User: The target is a type II toxin-antitoxin system RelE/ParE family toxin from Chitinophagaceae.

Target sequence: MALEVILKKRFLNKLTKTLAYLEKEWTHEVAVGFLQKIERRLDQLSKQPYLGAPSSKVKNIRAILITKHNKMYYKVMGKYIFILNMYDTRINPSKNPY

Starting antibody Fv, with heavy (HC) and light (LC) chains each numbered sequentially: VH: QVQLQESGAEVMKPGASVKISCKATGYDITAGIIEWVKQRPGHGLEWIGEIDPDDGDIYYNEKFKGKATFTADTSSNTAYMQLSSLTSEDSAVYYCARWTLRGAYWGQGTTLTVSS VL: DIELTQSPATLSVTPGDSVSLSCRASQSISINLHWYQQKSHESPRLLIKYAFQLISGIPSRFSGSGSGTDFTLSINSVETEDFGMYFCQQRFSLPYTFGGGTKLEIK

Predicted starting complex, target first:
């Protein structure tokens, strides 16, 4: 059975900023494509919750790539998957809390 | 299936307080944010604010600070909005809602009538 | 607060007509604009998220477009079940806000 996907506020805020950035600095089509990639990853995780790699920093948190430049961080809790945040893969690892 | 069930219609006198309930079924209320929306005839929809029942984080639209108070009871899977110091301007239909990236769920609405 | 201005206020059409409803934001909201339908005595129903993404179960005759400040909801070949109120909502910044609505009615 597919798990219920829950989007935490920090993820939604980061998504809003990322979409605004992509629309402004690239194209509308790039922003649309990014949102579609997120939708596919959420559907994938709902069916295969353990696809993401475990975080080395925080117990019970996993990461999965959205693009080569963005990771989505989540945890599995019962019948839910909580999407916690999103980070650029190129940031300094010491500044990534996950 | 996910549903939000609100309490029934209320008729209140000016100056009173009322507490509207929003019971979630089909999911644990701590799994998402509950939003509250006001609709008066001819005035469209006004977003009142939101509560995250998981950690109790709340945001009130400035227009409704001091008017609306949000709470949640995770043991009964129910969110509440209290409206205080009622006036005729508070007569409206009030909705609770849950917005997700994949869709939105709305309560059936609670009609509040404030009259003397 | 981000103000959303919908036009026209009322749109009278015959079933089978194609129509466009406008929503304009007081500042850029990127694609963070969402469309709702509300029929008489019913709760709002989300039709389109992020300006263009159709919600599962919504007929394909509905489509959305736009970004920044100017957004459009289009209905290709209106059906009798489509009459009612249409609202846009921005979720770009708090407080979230709705437009004043467009009433789609039978001519």
């Amino acid at each position: 059975m597919a798990l219920e996907v829950i989007l935490k506020k920090r993820f939604l805020n980061k998504l809003t900023k990322t979409l605004a950035y992509l629309e402004k600095e690239w194209t509308h089509e790039v922003a649309v494509g990014f949102l579609q990639k997120i939708e596919r990853r959420l559907d994938q995780l709902s069916k295969q919750p353990y696809l993401g790699a475990p975080s080395s920093k925080v117990k019970n948190i996993r990461a999965i790539l959205i693009t080569k430049h963005n990771k989505m961080y989540y945890k599995v809790m019962g019948k839910y998957i909580f999407i916690l945040n999103m980070y650029d893969t190129r940031i300094n690892p010491s500044k990534n809390p996950y | 299936q996910v549903q939000l069930q609100e309490s029934g219609a209320e008729v209140m006198k000016p100056g009173a307080s009322v507490k509207i309930s929003c019971k979630a079924t089909g999911y644990d209320i701590t799994a998402g944010i509950i939003e509250w929306v006001k609709q008066r005839p001819g005035h469209g929809l006004e977003w009142i604010g939101e509560i995250d029942p998981d950690d109790g984080d709340i945001y009130y639209n400035e227009k409704f600070k001091g008017k609306a108070t949000f709470t949640a009871d995770t043991s009964s899977n129910t969110a509440y909005m209290q409206l205080s110091s009622l006036t005729s301007e508070d007569s409206a239909v009030y909705y609770c809602a849950r917005w997700t990236l994949r869709g939105a769920y709305w309560g059936q609405g609670t009609t509040l009538t404030v009259s003397s | 607060d981000i103000e959303l201005t919908q036009s026209p206020a009322t749109l009278s059409v015959t079933p089978g007509d194609s129509v466009s409803l406008s929503c304009r934001a007081s500042q850029s909201i990127s694609i963070n604009l969402h469309w709702y339908q509300q029929k008489s005595h019913e709760s709002p129903r989300l039709l389109i998220k992020y300006a263009f993404q159709l919600i599962s179960g919504i007929p394909s005759r509905f489509s959305g477009s736009g970004s920044g400040t100017d957004f459009t909801l289009s209905i290709n070949s209106v059906e009798t079940e489509d009459f009612g109120m249409y609202f846009c909502q921005q979720r770009f910044s708090l407080p979230y806000t709705f437009g004043g609505g467009t009433k789609l009615e039978i001519k």

Reply: All structures and binding outcomes here are computed predictions, not measurements.

User: Say what LC Y50I does to the interaction with the target.

Reply: It is predicted to loosen it. LC Y50, in CDR-L2, rests against the target's helical L19 and L35, and with isoleucine the complex cannot be placed reliably. A broad ring may be needed to span both leucines. The starting Fv remains the working design.

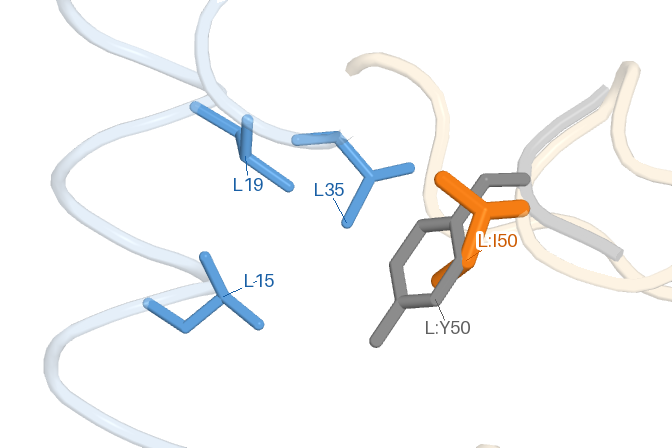
LC Y50I beside target L15, L19 and L35, with the old side chain gray, the new one orange and target residues blue. The close-ups each come from a single predicted structure, whose polar contacts are dashed; a bond that most other predictions lack is treated as absent in the text.

User: What would you expect HC D28T/LC S30D to do to binding strength, if anything?

Reply: Probably weaken it. HC D28, in CDR-H1, touches target Y80 and hydrogen-bonds to it through the backbone, while LC S30, in CDR-L1, sits against target A20. The variant's placement is uncertain, and this pair alone cannot show which substitution is responsible. Neither is kept.

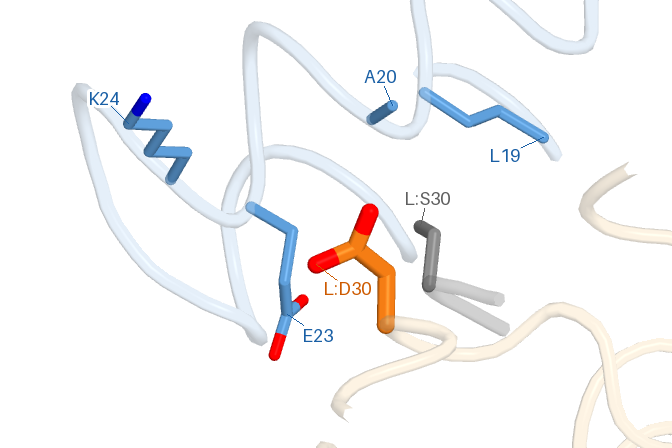
LC S30D with target L19, A20, E23 and K24.

User: Does binding get worse or better with LC F92W?

Reply: Worse, most likely. LC F92, in CDR-L3, lies across target T16 and A20. Tryptophan yields no dependable binding mode, perhaps because its larger ring fits poorly against that stretch of helix. Phenylalanine stays.

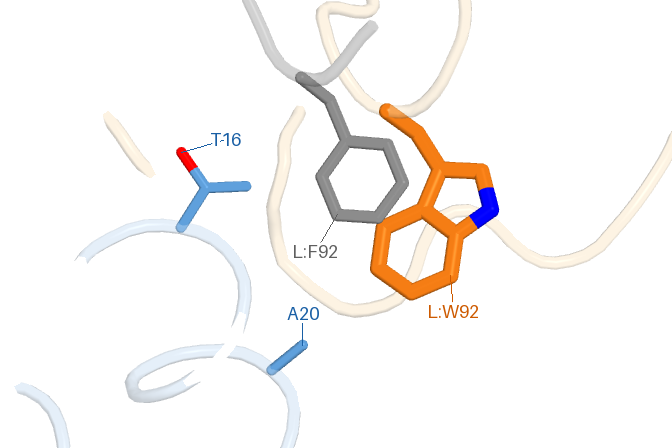
LC F92W with target T16 and A20.

User: If LC S30D were made alone, would binding suffer?

Reply: Yes, it is predicted to suffer. The serine's contact with target A20 gives way to an uncertain pose, possibly because aspartate brings negative charge near target E23. This substitution is harmful enough without HC D28T, whose own effect remains unknown. It is dropped.

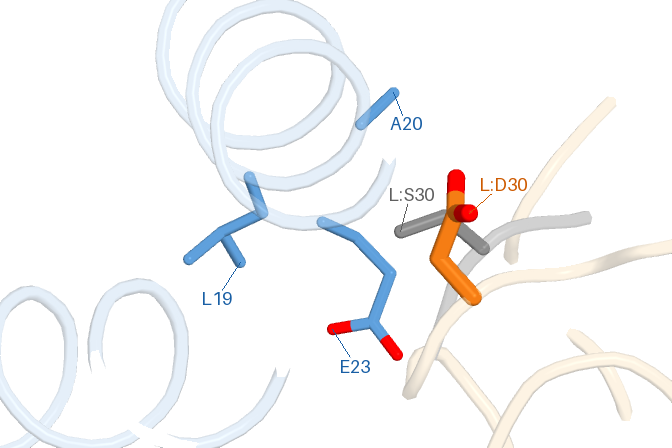
LC S30D with target L19, A20 and E23.

User: Say what LC S30V does to the interaction.

Reply: It loosens the modelled interaction. Valine is uncharged and might seem a good partner for target A20, yet it also leaves the pose unresolved. Charge therefore cannot be the whole explanation, and the position may need something small and neutral but polar. Serine stays.

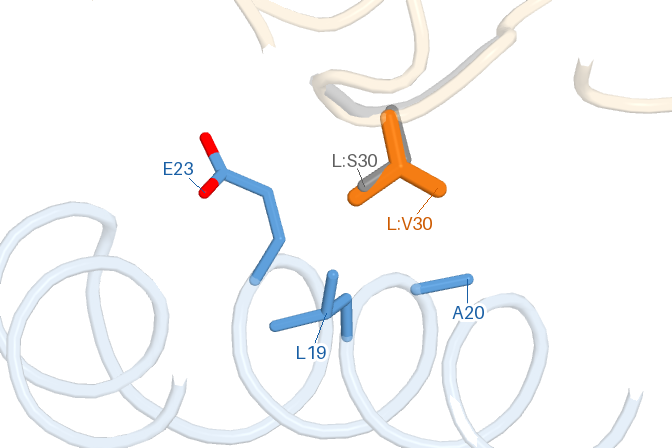
LC S30V laid onto the working design's pose, with target L19, A20 and E23.

User: What would you expect from LC I31N?

Reply: Probably weaker binding. LC I31, in CDR-L1, makes a hydrophobic contact with target L19, and asparagine gives no trustworthy arrangement. A polar amide seems a poor partner for that leucine, so it is not adopted.

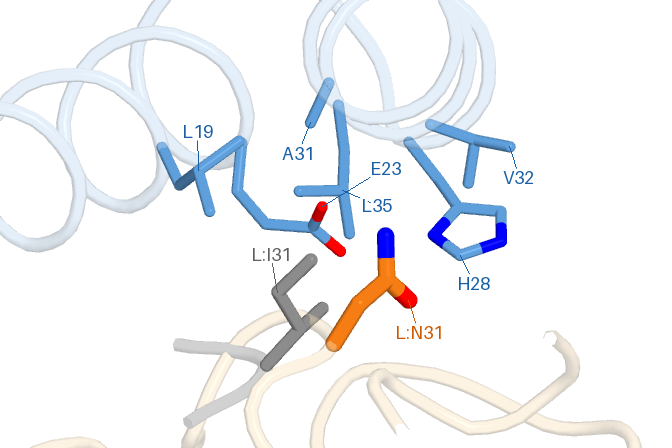
LC I31N with target L19, E23, H28, A31, V32 and L35.

User: Is binding worse or better with LC Y50D?

Reply: Worse, most likely. A short, charged side chain replaces the ring against target L19 and L35, and the Fv finds no convincing position. Since isoleucine also falls short, tyrosine's size and flat face probably matter beyond hydrophobicity alone. It stays.

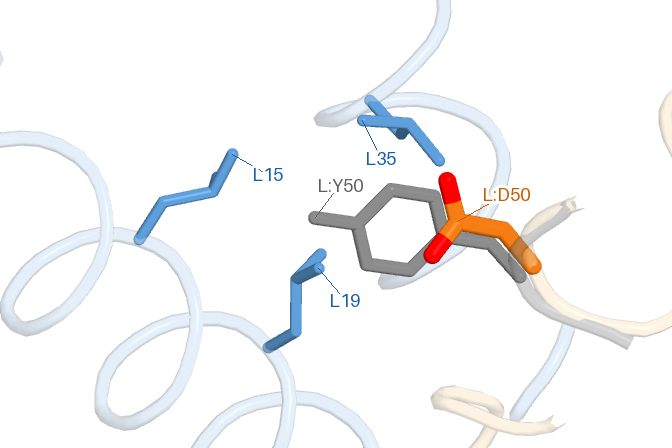
LC Y50D with target L15, L19 and L35.

User: If HC D28N were made, would binding suffer?

Reply: Yes, by this prediction, and the pose becomes unreliable. Asparagine has nearly the same shape and could in principle keep the backbone hydrogen bond to target Y80, so the contacts do not explain the loss. The working design is still the starting Fv.

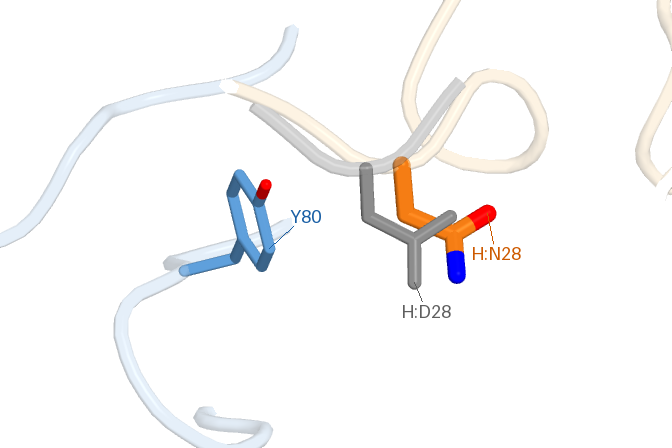
HC D28N with target Y80.

User: Say what LC I31F does to the interaction.

Reply: It is predicted to tighten it greatly. Where isoleucine meets only target L19, phenylalanine also reaches E23, H28, A31 and V32. The ring appears to fill a largely hydrophobic patch among these helical residues that the smaller side chains cannot cover. In CDR-L2, LC Q53 also gains a hydrogen bond to target E39. This becomes the working design.

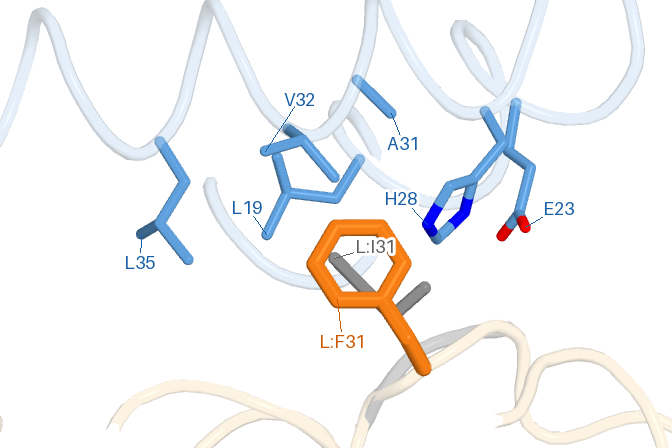
LC I31F with target L19, E23, H28, A31, V32 and L35.

User: What would you expect HC I33L/LC F31I to do?

Reply: Probably weaken binding a great deal. Back as isoleucine, LC position 31 only grazes target E23, H28, V32 and L35. In CDR-H1, HC I33 lies against target K9, whereas leucine holds no consistent contact. LC S67 picks up target H28, but the HC A31 contact with target Y80, the HC D52 salt bridge to target K8 and the LC Q53 hydrogen bond disappear. Losing the ring plausibly accounts for much of this, though leucine's share is unknown. Neither is kept.

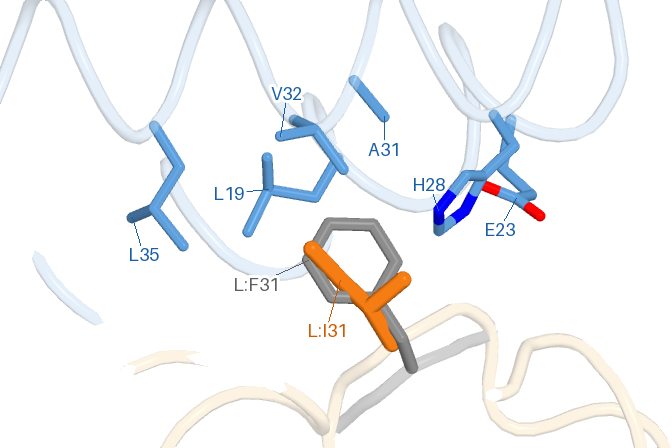
LC F31I with target L19, E23, H28, A31, V32 and L35.

User: Does binding get worse or better with LC F52Y?

Reply: Much worse, most likely. Both rings at this CDR-L2 position contact target V32, but with tyrosine the neighboring LC Q53 loses its hydrogen bond to target E39. The added hydroxyl may shift the loop, although the contacts hardly explain so large a drop. Phenylalanine stays.

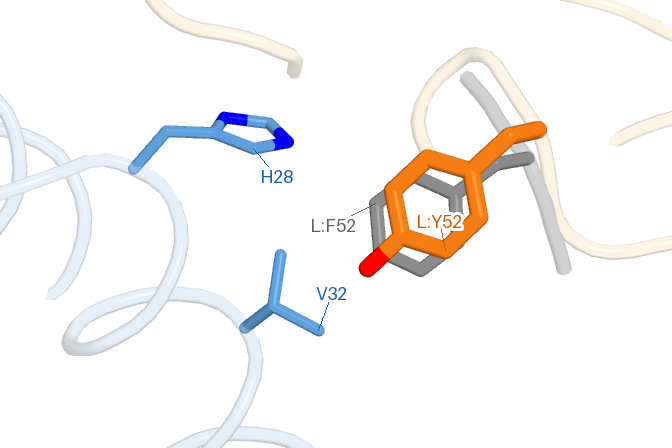
LC F52Y with target H28 and V32.

User: If HC G32N/I33L were made, would binding suffer?

Reply: Yes, it is expected to suffer badly. Asparagine settles against target I6, which glycine only brushes, and HC Y27 gains contact with target Y80. However, leucine scarcely reaches target K9, HC E50 loses its salt bridge to that lysine, and the LC Q53 hydrogen bond goes. The new contacts seemingly cannot repay those losses. The two substitutions cannot be judged separately, and both are dropped.

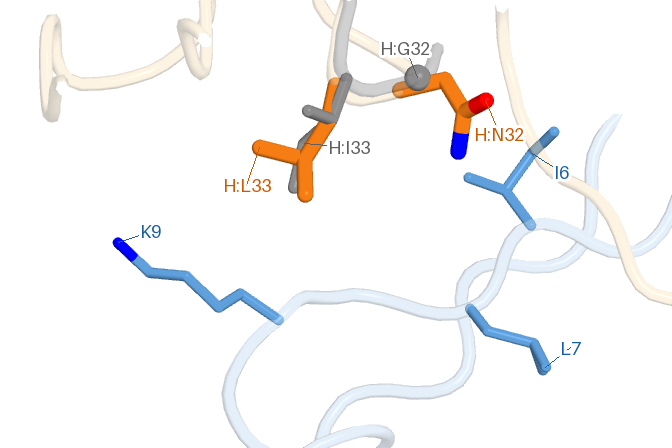
HC G32N/I33L with target I6, L7 and K9.

User: Say what HC D54P does to the interaction.

Reply: It tightens the predicted interaction. HC D54, in CDR-H2, forms a salt bridge with K8 in a target loop. Proline hardly meets that lysine, but HC D55 takes over the bridge. Proline restricts the backbone and may hold the loop so that this neighbor is well placed. The substitution joins LC I31F in the working design.

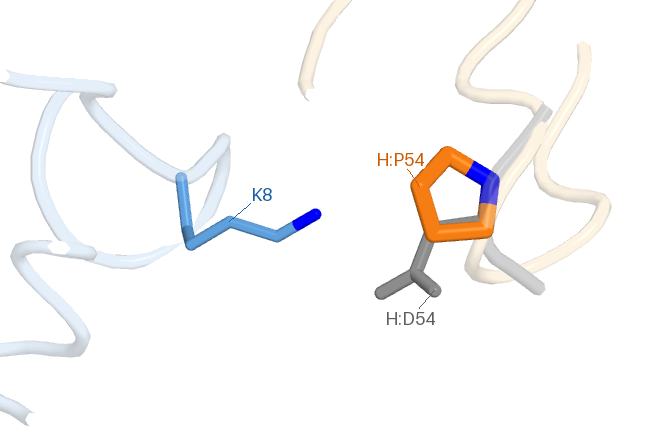
HC D54P with target K8.

User: What would you expect from HC W99R/LC L94D?

Reply: Probably stronger binding. In CDR-L3, leucine only skims target K9, while aspartate forms a salt bridge with it. HC E50 and HC Y59 also close against that lysine, and HC L101 gains contact with target L42. At HC position 99, in CDR-H3, neither tryptophan nor arginine touches the target consistently. The new charge pair is a plausible cause, but arginine could act indirectly, so neither earns sole credit. Both enter the working design.

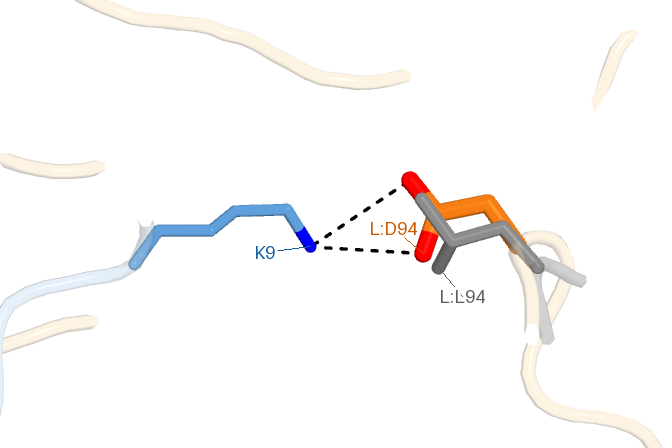
LC L94D with target K9.

User: Is binding worse or better with HC I33E/LC F92D?

Reply: Far worse, most likely. Unlike isoleucine, glutamate makes only glancing contact with target K9, and with L7, forming no salt bridge. Aspartate gives up the ring's cover of target A20 and just brushes T16. LC F52 and LC Q53 gain contact with target L35, but the hydrogen bond to target E39 is lost. Trading fitted nonpolar side chains for unpaired charges probably hurts, though the individual costs are unknown. Neither is kept.

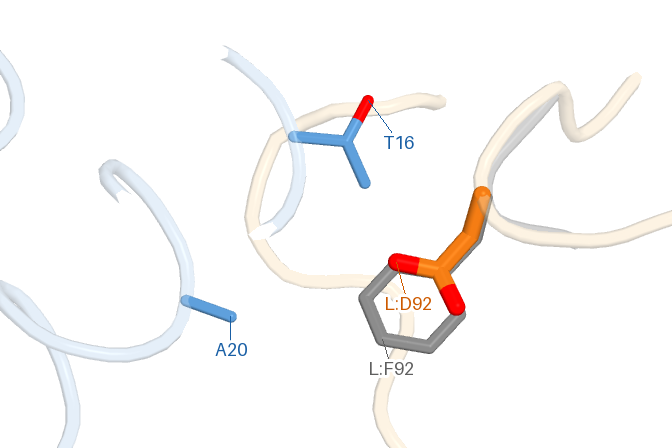
LC F92D with target T16 and A20.

User: Which design is best overall, and what does this target want from a binder?

Reply: The best carries HC D54P/W99R and LC I31F/L94D. Its modelled interface is confident, and its predicted binding is far better than the starting Fv's.

Final sequence: VH: QVQLQESGAEVMKPGASVKISCKATGYDITAGIIEWVKQRPGHGLEWIGEIDPPDGDIYYNEKFKGKATFTADTSSNTAYMQLSSLTSEDSAVYYCARRTLRGAYWGQGTTLTVSS VL: DIELTQSPATLSVTPGDSVSLSCRASQSISFNLHWYQQKSHESPRLLIKYAFQLISGIPSRFSGSGSGTDFTLSINSVETEDFGMYFCQQRFSDPYTFGGGTKLEIK

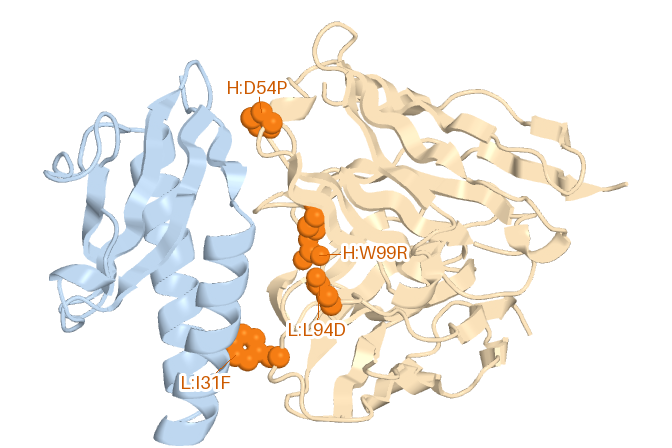
The whole final complex, with the target pale blue, the binder pale orange and side chains that differ from the start as orange spheres.

The predictions favor well-fitted aromatic rings on the target's helical surface. LC F31 brings the largest gain, covering target L19, E23, H28, A31 and V32. LC Y50 meets target L35, LC F52 meets V32, and LC F92 lies over T16 and A20.

They also favor acidic partners for the target's lysines: HC D52 and D55 for K8, with proline at HC 54, and HC E50 and LC D94 for K9, which HC I33, HC Y59 and LC Y96 also contact. HC D28 holds target Y80, HC R98 pairs with target E4, and LC S30 and S67 hydrogen-bond to target E23. LC K49 and Q53 engage target E39, and that glutamine's hydrogen bond is missing from every design with a large predicted loss.

The predictions argue against smaller side chains at LC 31 and 50, aspartate or valine at LC 30, and even the conservative LC F52Y, LC F92W and HC D28N. Replacing HC I33 also looks risky, though it is only ever changed alongside another residue.